The target was a DUF4352 domain-containing protein.

Target sequence: MGSLGQFWTVTINSVGALSESKDYYFTAPFDMTLFHVSMCNLTNGTTSVQLKNTTDSTNLTDDDTVGEGSTPTEINLDDMTDDQYPHIDKGDVVHFDIDDTDGDDVLIVATFLVG

Starting minibinder sequence: SNIQFEENLFDKLGLTPEQREFFYNPEPTADELIKFYQSVADQTDNPIIKKVFQSPADYVKKYKAEQ

Folding the sequences together gives this model.
């Protein structure tokens, strides 16, 4: 856990009803560590979300159910693979894997530590 | 579908111009990030969006306090 110096935030919104699995990717712009994810379906339904490192062929988190309504689903330390904050090398491809068809208007806010 | 850093997401969240610039800040401090998440949570009339942004604000606060 280096310094508490700096963080990075990423927000993803899958607009509309899910009719199939959705995949969102980004390339890590610097070395970073996944710290927390908050997510919810803004309209209705449920879906599941898992974060992966495609470059390393690893899972960053468990596969977590995302519900609708007033309480967001959190991915905390206990929901991360091996209960550890996973490191992501600069240039690795991070993958948000949304794989149920019952969600609608999924909003995901991911927080990373830089380093 | 792509990651949405577009004007539609910013409008959905009700972001001010200053808040929109925050999404391009590559290295906010813990305090800056907490303030950002809290401000989005405080300003929205959507109770779901409020909680989605309040959650990470609280998590960063808790982690900071436990150091």
């Amino acid at each position: 856990m280096g310094s508490l110096g700096q963080f990075w935030t990423v927000t993803i919104n899958s607009v509309g009803a899910l009719s199939e699995s959705k995949d969102y990717y980004f390339t890590a712009p610097f070395d970073m560590t996944l710290f927390h994810v908050s997510m919810c379906n803004l309209t209705n339904g449920t879906t599941s979300v898992q974060l992966k490192n495609t470059t390393d062929s690893t899972n960053l988190t468990d596969d977590d159910t995302v519900g609708e309504g007033s309480t967001p689903t959190e991915i905390n330390l206990d929901d991360m693979t091996d209960d550890q904050y996973p490191h992501i090398d600069k240039g690795d491809v991070v993958h948000f894997d949304i794989d149920d068809t019952d969600g609608d208007d999924v909003l995901i806010v991911a927080t990373f530590l830089v380093g | 579908s792509n990651i949405q850093f577009e004007e539609n997401l910013f409008d959905k969240l009700g972001l001010t111009p200053e808040q929109r610039e925050f999404f391009y800040n590559p290295e906010p401090t813990a305090d800056e990030l907490i303030k950002f998440y809290q401000s989005v949570a405080d300003q929205t009339d959507n109770p779901i969006i409020k909680k989605v942004f309040q959650s990470p604000a609280d998590y960063v606060k808790k982690y900071k306090a436990e150091q």

All structures and binding changes described here were predicted by a computational model, and none was observed in an experiment.

The K51->R variant was set against the running best, the starting design, and its predicted binding was indistinguishable. In the binder's fourth helix, K51 had hydrogen-bonded to the backbone of target S70 and rested against target S70 and P72. Arginine, also long and positively charged, did the same and additionally reached target T71. The edit was not kept.

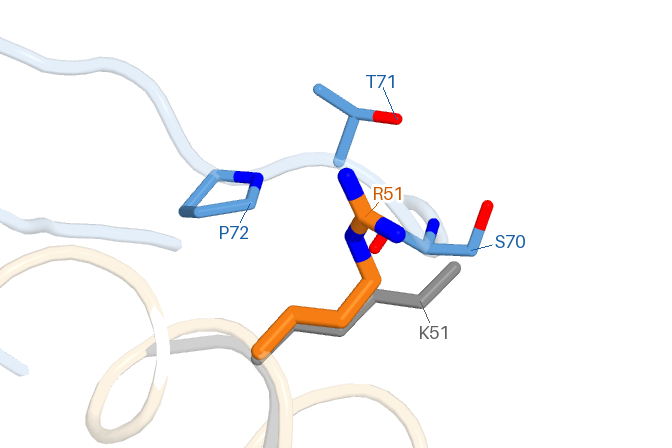
K51->R beside target S70, T71 and P72, with the old side chain in gray, the new one in orange and target residues in blue. These views use one predicted model apiece and draw its polar contacts as dashes; the discussion ignores those that don't recur across predictions.

Predicted affinity after Q4->P and K51->P was essentially unchanged. In the binder's N-terminal loop, Q4 had only grazed target T11, whereas proline lay against target Y24. Proline at 51 gave up the contacts with target S70, including the hydrogen bond, but still touched target P72. That bond may have been dispensable, or the other edit may have offset its loss. Neither edit was retained.

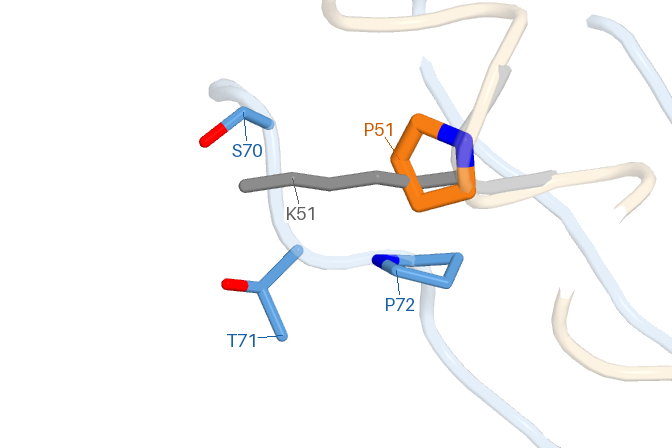
K51->P with target S70, T71 and P72.

The candidate carrying K51->A was judged an improved binder in the prediction. Alanine touched only target P72, and the binder gained no new contact, so the contacts do not explain the result. One possibility is that alanine, which favors helices, steadied the fourth helix while removing a flexible side chain that contributed little. This candidate became the running best.

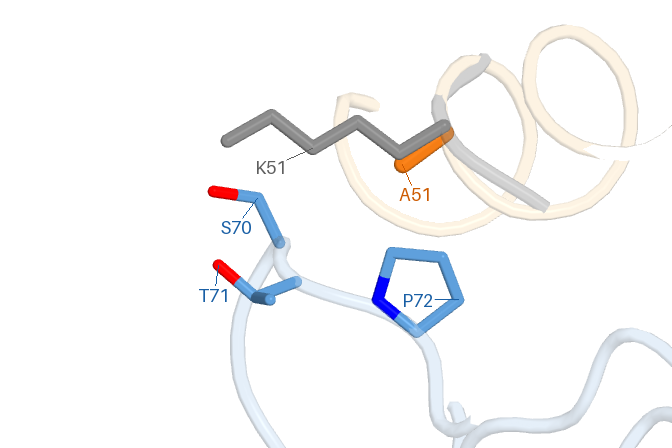
K51->A with target S70, T71 and P72.

Set against the running best, the variant with Y37->L, V52->K and S55->F had far weaker predicted binding. No reliable bound arrangement emerged, leaving only the old contacts to interpret. Y37, in the binder's third helix, had hydrogen-bonded to target T9 and T111. In its fourth helix, V52 had nestled against target S38, L107 and V109, and S55 had hydrogen-bonded to target H36 and E74. Removing hydroxyls and placing a charge against hydrophobic side chains could each have hurt. The edits were discarded.

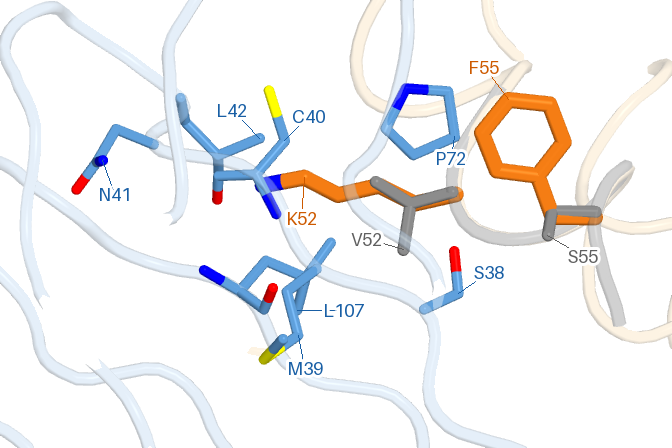
V52->K and S55->F, laid onto the earlier design's pose, with target S38, M39, C40, N41, L42, P72 and L107.

Modelled affinity held about level after I48->G and Y59->F, both in the binder's fourth helix. Glycine largely gave up the contacts that I48 had made with target C40, L42 and G69. Phenylalanine kept the ring against target F35 and H36 but lost the contact with target N76 and the hydrogen bond to target Y85. Binder V52 meanwhile gained contact with target M39 and C40. Neither the isoleucine nor the tyrosine hydroxyl seemed essential, and the running best stood.

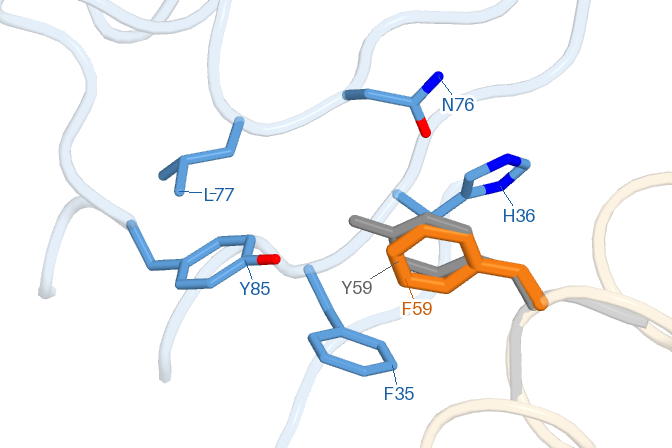
Y59->F with target F35, H36, N76, L77 and Y85.

For Y37->H with V52->A, the predicted verdict was a severely impaired binder. Histidine still touched target T9 but lost the tyrosine's hydrogen bonds to target T9 and T111 and its contact with target V109. Alanine preserved the backbone hydrogen bond to target S38 but no longer packed against target S38, L107 or V109. The smaller side chains probably left this stretch of target strands poorly covered, though their shares of the loss could not be separated. Both were rejected.

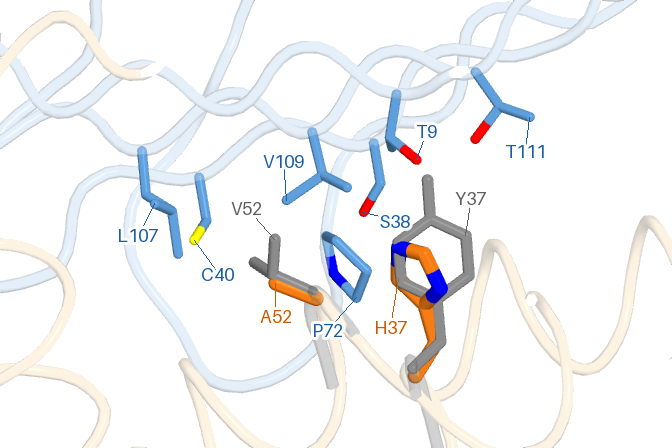
V52->A and Y37->H with target T9, S38, C40, P72, L107, V109 and T111.

The variant with N2->D, A30->V and Y59->W was compared with the running best, and its computed binding was inferior. Near the binder's N-terminus, aspartate lost the faint contacts of N2. Valine, in the third helix, stayed on target F7 and added packing and a backbone hydrogen bond with target G5. Tryptophan traded the bond to target Y85 for one to the backbone of target F35, while binder E6 left target V15. These mixed changes identified no clear cause, and none of the edits was carried forward.

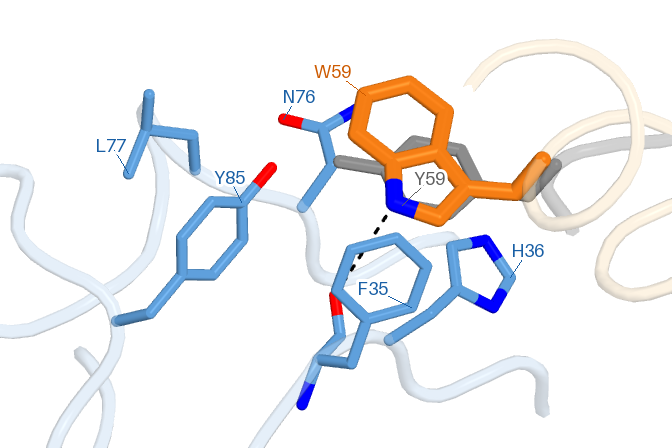
Y59->W with target F35, H36, N76, L77 and Y85.

Predicted affinity after V60->F was reduced. In the binder's fourth helix, valine had rested on target F7, and phenylalanine extended to target F35, H36 and T111 as well. Nearby, binder Y63 lost its contact with target L113. The ring may have crowded a space that valine already filled adequately, so touching more of the target brought no benefit. Valine stayed.

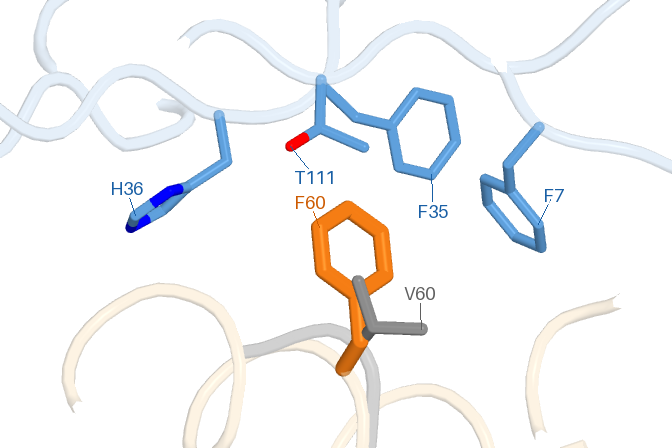
V60->F with target F7, F35, H36 and T111.

The candidate combining L9->E and F22->P was rated a much poorer binder by the model. L9, in the binder's first helix, had lain against target T11 and N13, but glutamate only brushed N13. Proline, in the second helix, lost the slight contact of F22 with target T9. Binder F5 and E6 also came away from target I12 and V15, and binder K12 lost its hydrogen bond to target N13. A charge replacing leucine, a helix-disrupting proline, or both may have loosened this end of the binder. The pair was dropped.

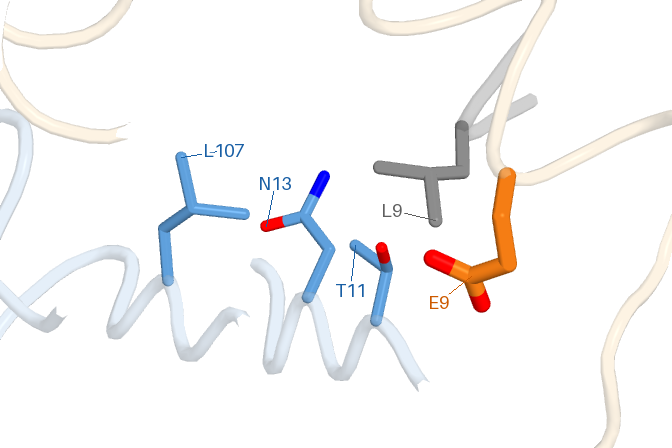
L9->E with target T11, N13 and L107.

When the variant with F23->Y and I48->K was set against the running best, its predicted binding was superior. F23, in the binder's second helix, had scarcely reached target T11, whereas tyrosine packed against target T9 and T11 and hydrogen-bonded to T11. Lysine at 48 stayed on target L42, touched target S70 and hydrogen-bonded to the backbone of target N41, T43 and E68. Its amine plausibly suited the exposed carbonyl oxygens around these loops, which isoleucine could not bond with. Either edit could have supplied the gain, and both entered the running best.

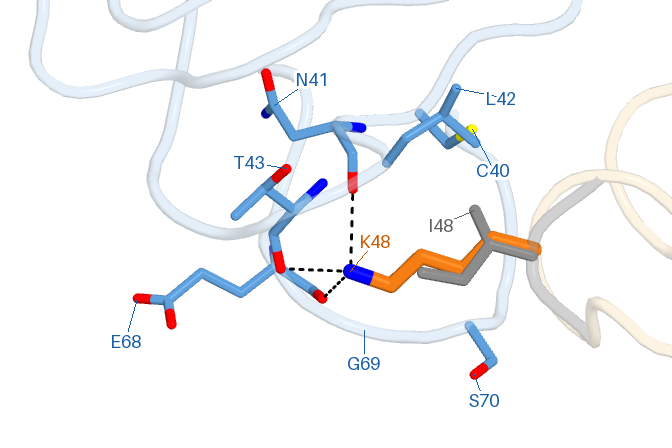
I48->K with target C40, N41, L42, T43, E68, G69 and S70.

Computed affinity fell sharply after L9->R, Y37->V and V52->F. The model could not place this candidate on the target with confidence. Binder V52 had by then been enclosed by target S38, M39, C40, P72, L107 and V109, a site probably too tight for phenylalanine. Valine at 37 could not reproduce the tyrosine's hydrogen bonds, and arginine put a charge where leucine had met target T11 and N13. Any of these could have contributed, and all were discarded.

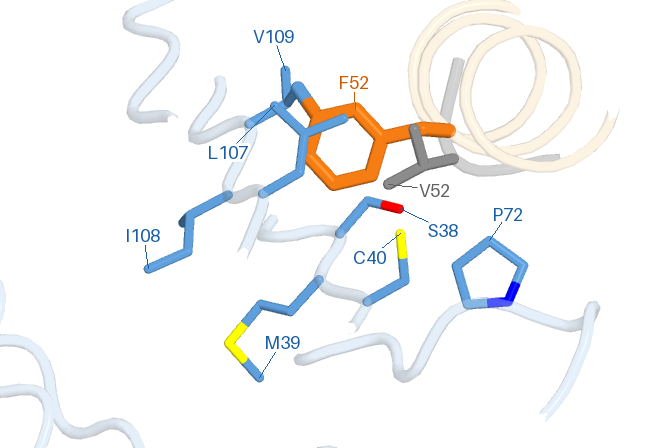
V52->F with target S38, M39, C40, P72, L107, I108 and V109.

The verdict on E6->W, A30->Y and S55->G was a weaker predicted binder. In the binder's N-terminal loop, tryptophan lost the contact of E6 with target V15 and only skimmed target T11. Tyrosine at 30 stayed on target F7 and reached target L4. Glycine at 55 lost the hydrogen bond and packing with target E74 and may also have made the helix less stable. The losses apparently outweighed any added contact, and the running best was retained.

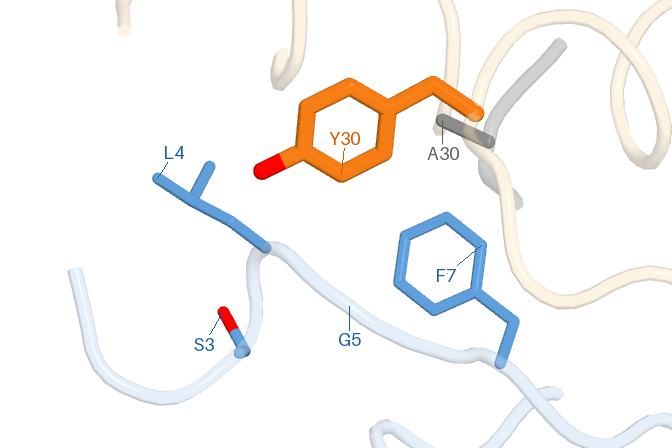
A30->Y with target S3, L4, G5 and F7.

Compared with the running best, the variant with L33->E and K48->E showed far inferior predicted binding. L33, in the binder's third helix, had packed against target F7 and T9. Glutamate there hydrogen-bonded to T9 but brought a charge next to the aromatic ring of F7. Glutamate at 48 touched target C40 and G69 and lost all the lysine's hydrogen bonds, as expected of a carboxylate that cannot donate to backbone carbonyls. Acidic side chains may have been unsuitable at either site or both, and neither was kept.

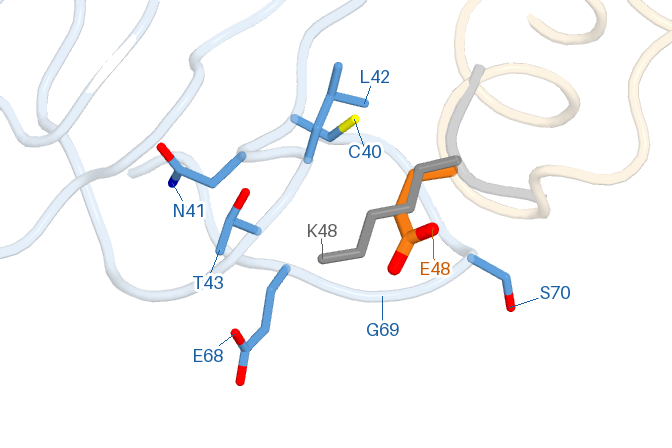
K48->E with target C40, N41, L42, T43, E68, G69 and S70.

Modelled affinity declined after S55->P and P56->M. Proline at 55 touched target P72 and E74 but lost the hydrogen bond to E74. Methionine extended the contact at 56 from target H36 to target S38 and V109. Elsewhere, binder F22 and Y37 lost their hold on target T9. Moving the proline and adding bulk may have shifted how the fourth helix sat, disturbing neighboring contacts. The edits were set aside.

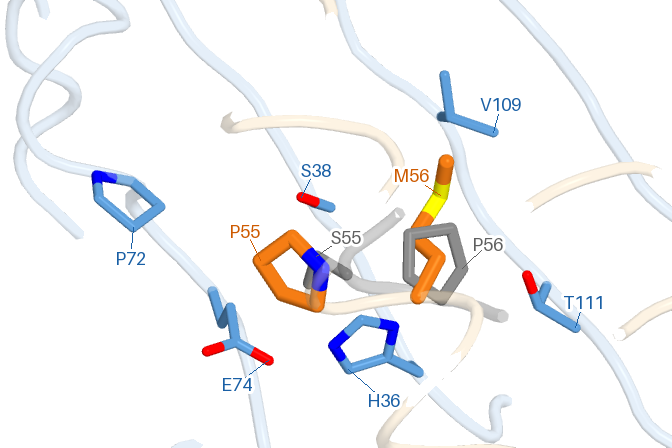
P56->M and S55->P with target H36, S38, P72, E74, V109 and T111.

The P56->S candidate was judged a greatly impaired binder in the prediction. Proline had rested on target H36, but the variant adopted a different pose, with serine hydrogen-bonded to the backbone of target V114. In this design, proline may have helped to hold the original arrangement, although the local contacts hardly explain so large a shift. Proline was retained.

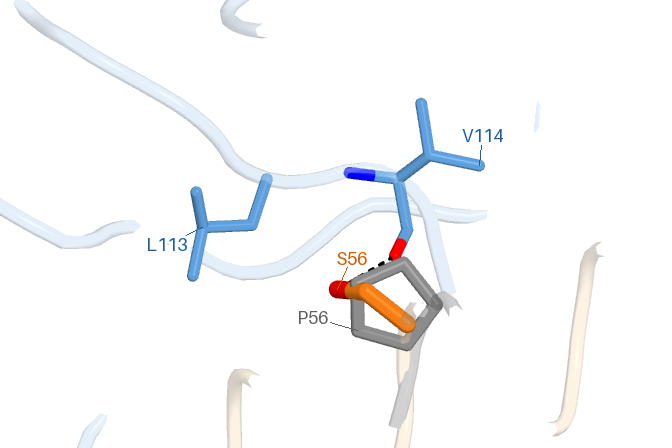
P56->S, with the old binder laid onto the new pose, beside target L113 and V114.

The F36->M variant was weighed against the running best, and its predicted binding was about the same. F36, in the binder's third helix, had made no lasting contact with the target, and methionine only grazed target T9, which binder F22 no longer touched. Exchanging hydrophobic side chains at this peripheral position seemed to matter little, and the edit was not adopted.

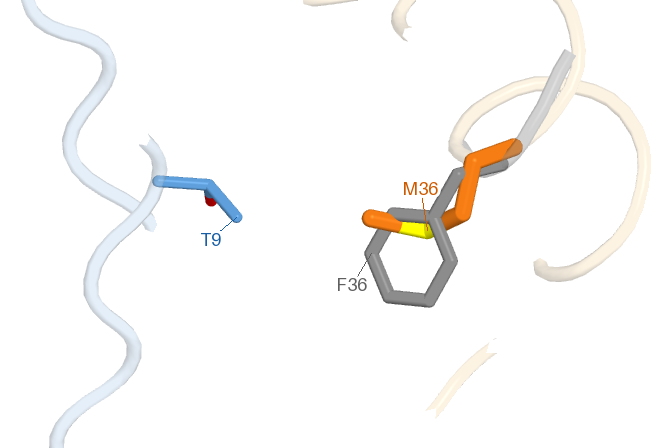
F36->M with target T9.

Computed affinity after P26->G was effectively unchanged. In the loop before the binder's third helix, proline and glycine alike made only slight contact with target F7 and W8. Binder E27 gained contact with target Q6, while binder F22 left target T9. The added flexibility brought no evident benefit, and the running best stayed in place.

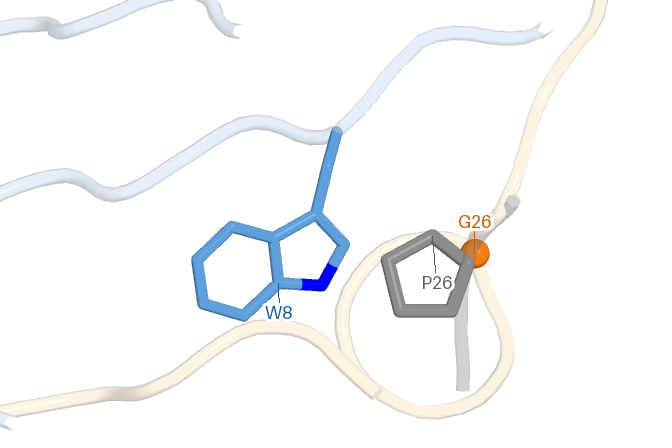
P26->G with target W8.

For P26->G, P28->V and S55->Y together, the predicted verdict was an improved binder. Glycine again had little contact. Valine, in the same binder loop, preserved the packing and backbone hydrogen bond with target F7. Tyrosine at 55 gave up the hydrogen bond to target E74 but lay across target P72 and E74, and binder P56 regained target S38. An aromatic ring against proline is often favorable and may have helped, but this edit was not tested alone. Since P26->G had been neutral by itself, the gain probably involved at least one of the others. All three joined the running best.

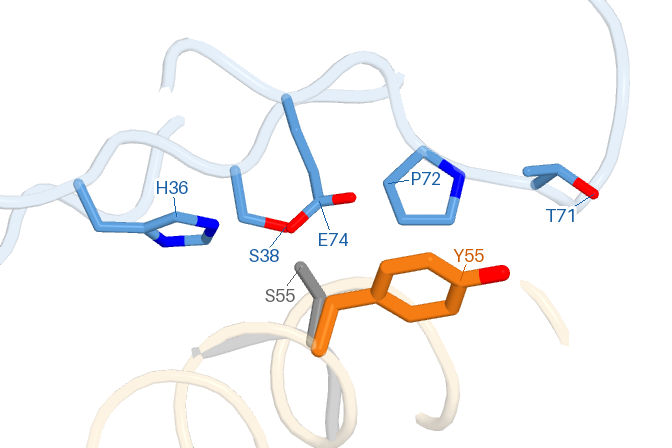
S55->Y with target H36, S38, T71, P72 and E74.

The P56->S variant of this design was set against the running best, and its predicted binding was indistinguishable. Serine only brushed target H36, S38 and V109, where proline had packed against H36 and S38. Binder L13 and K48 gained contact with target L107 and C40, respectively. The same edit had been very costly earlier, so its effect depended on context, perhaps because neighboring Y55 now helped to secure the helix. It was not kept.

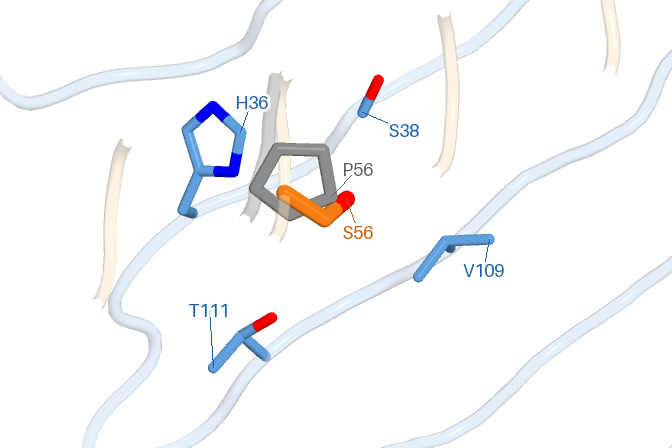
P56->S with target H36, S38, V109 and T111.

The best design overall carried F23->Y, P26->G, P28->V, I48->K, K51->A and S55->Y. It was predicted to bind far better than the starting design, with a confidently modelled interface.

Final sequence: SNIQFEENLFDKLGLTPEQREFYYNGEVTADELIKFYQSVADQTDNPKIKAVFQYPADYVKKYKAEQ

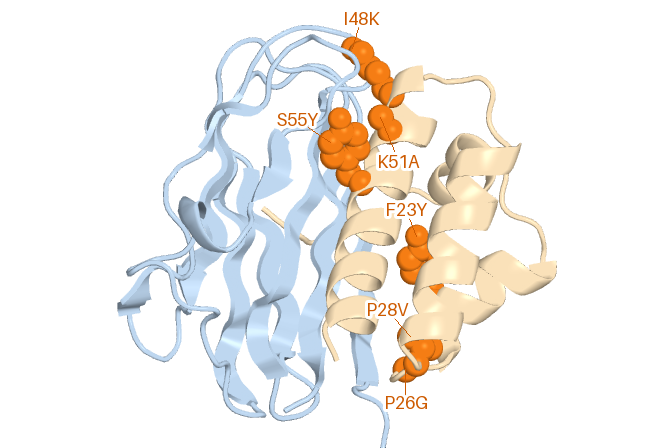
The final complex, with the target in pale blue, the binder in pale orange and the side chains that differ from the start as orange spheres.

The predictions favored a binder that covered the target's strands with closely fitting side chains. At the center, binder V52 sat among target S38, C40, L107 and V109, and binder Y37 hydrogen-bonded to target T9 and T111. Every candidate that replaced them fared far worse, though always with several edits at once. Target F7 was met by a backbone hydrogen bond from binder position 28 and by modest hydrophobic side chains at binder positions 30, 33 and 60, while binder L9 lay against target N13.

Around that core, the favored design had alanine at 51 beside target P72, lysine at 48 bonding to the target's backbone at N41, T43 and E68, tyrosine at 23 bonding to target T11, and tyrosine at 55 across target P72 and E74. Of these, only the alanine's benefit was isolated. Binder positions 26 and 36 tolerated the replacements tried, and phenylalanine appeared acceptable at 59.

The predictions argued against a bulky ring at binder position 60 and, from combined edits, against resizing or charging 52, removing the tyrosine at 37, introducing glutamate at 9, 33 or 48, and placing proline at 22. Proline remained the safer choice at 56, where serine was tolerated in only one context.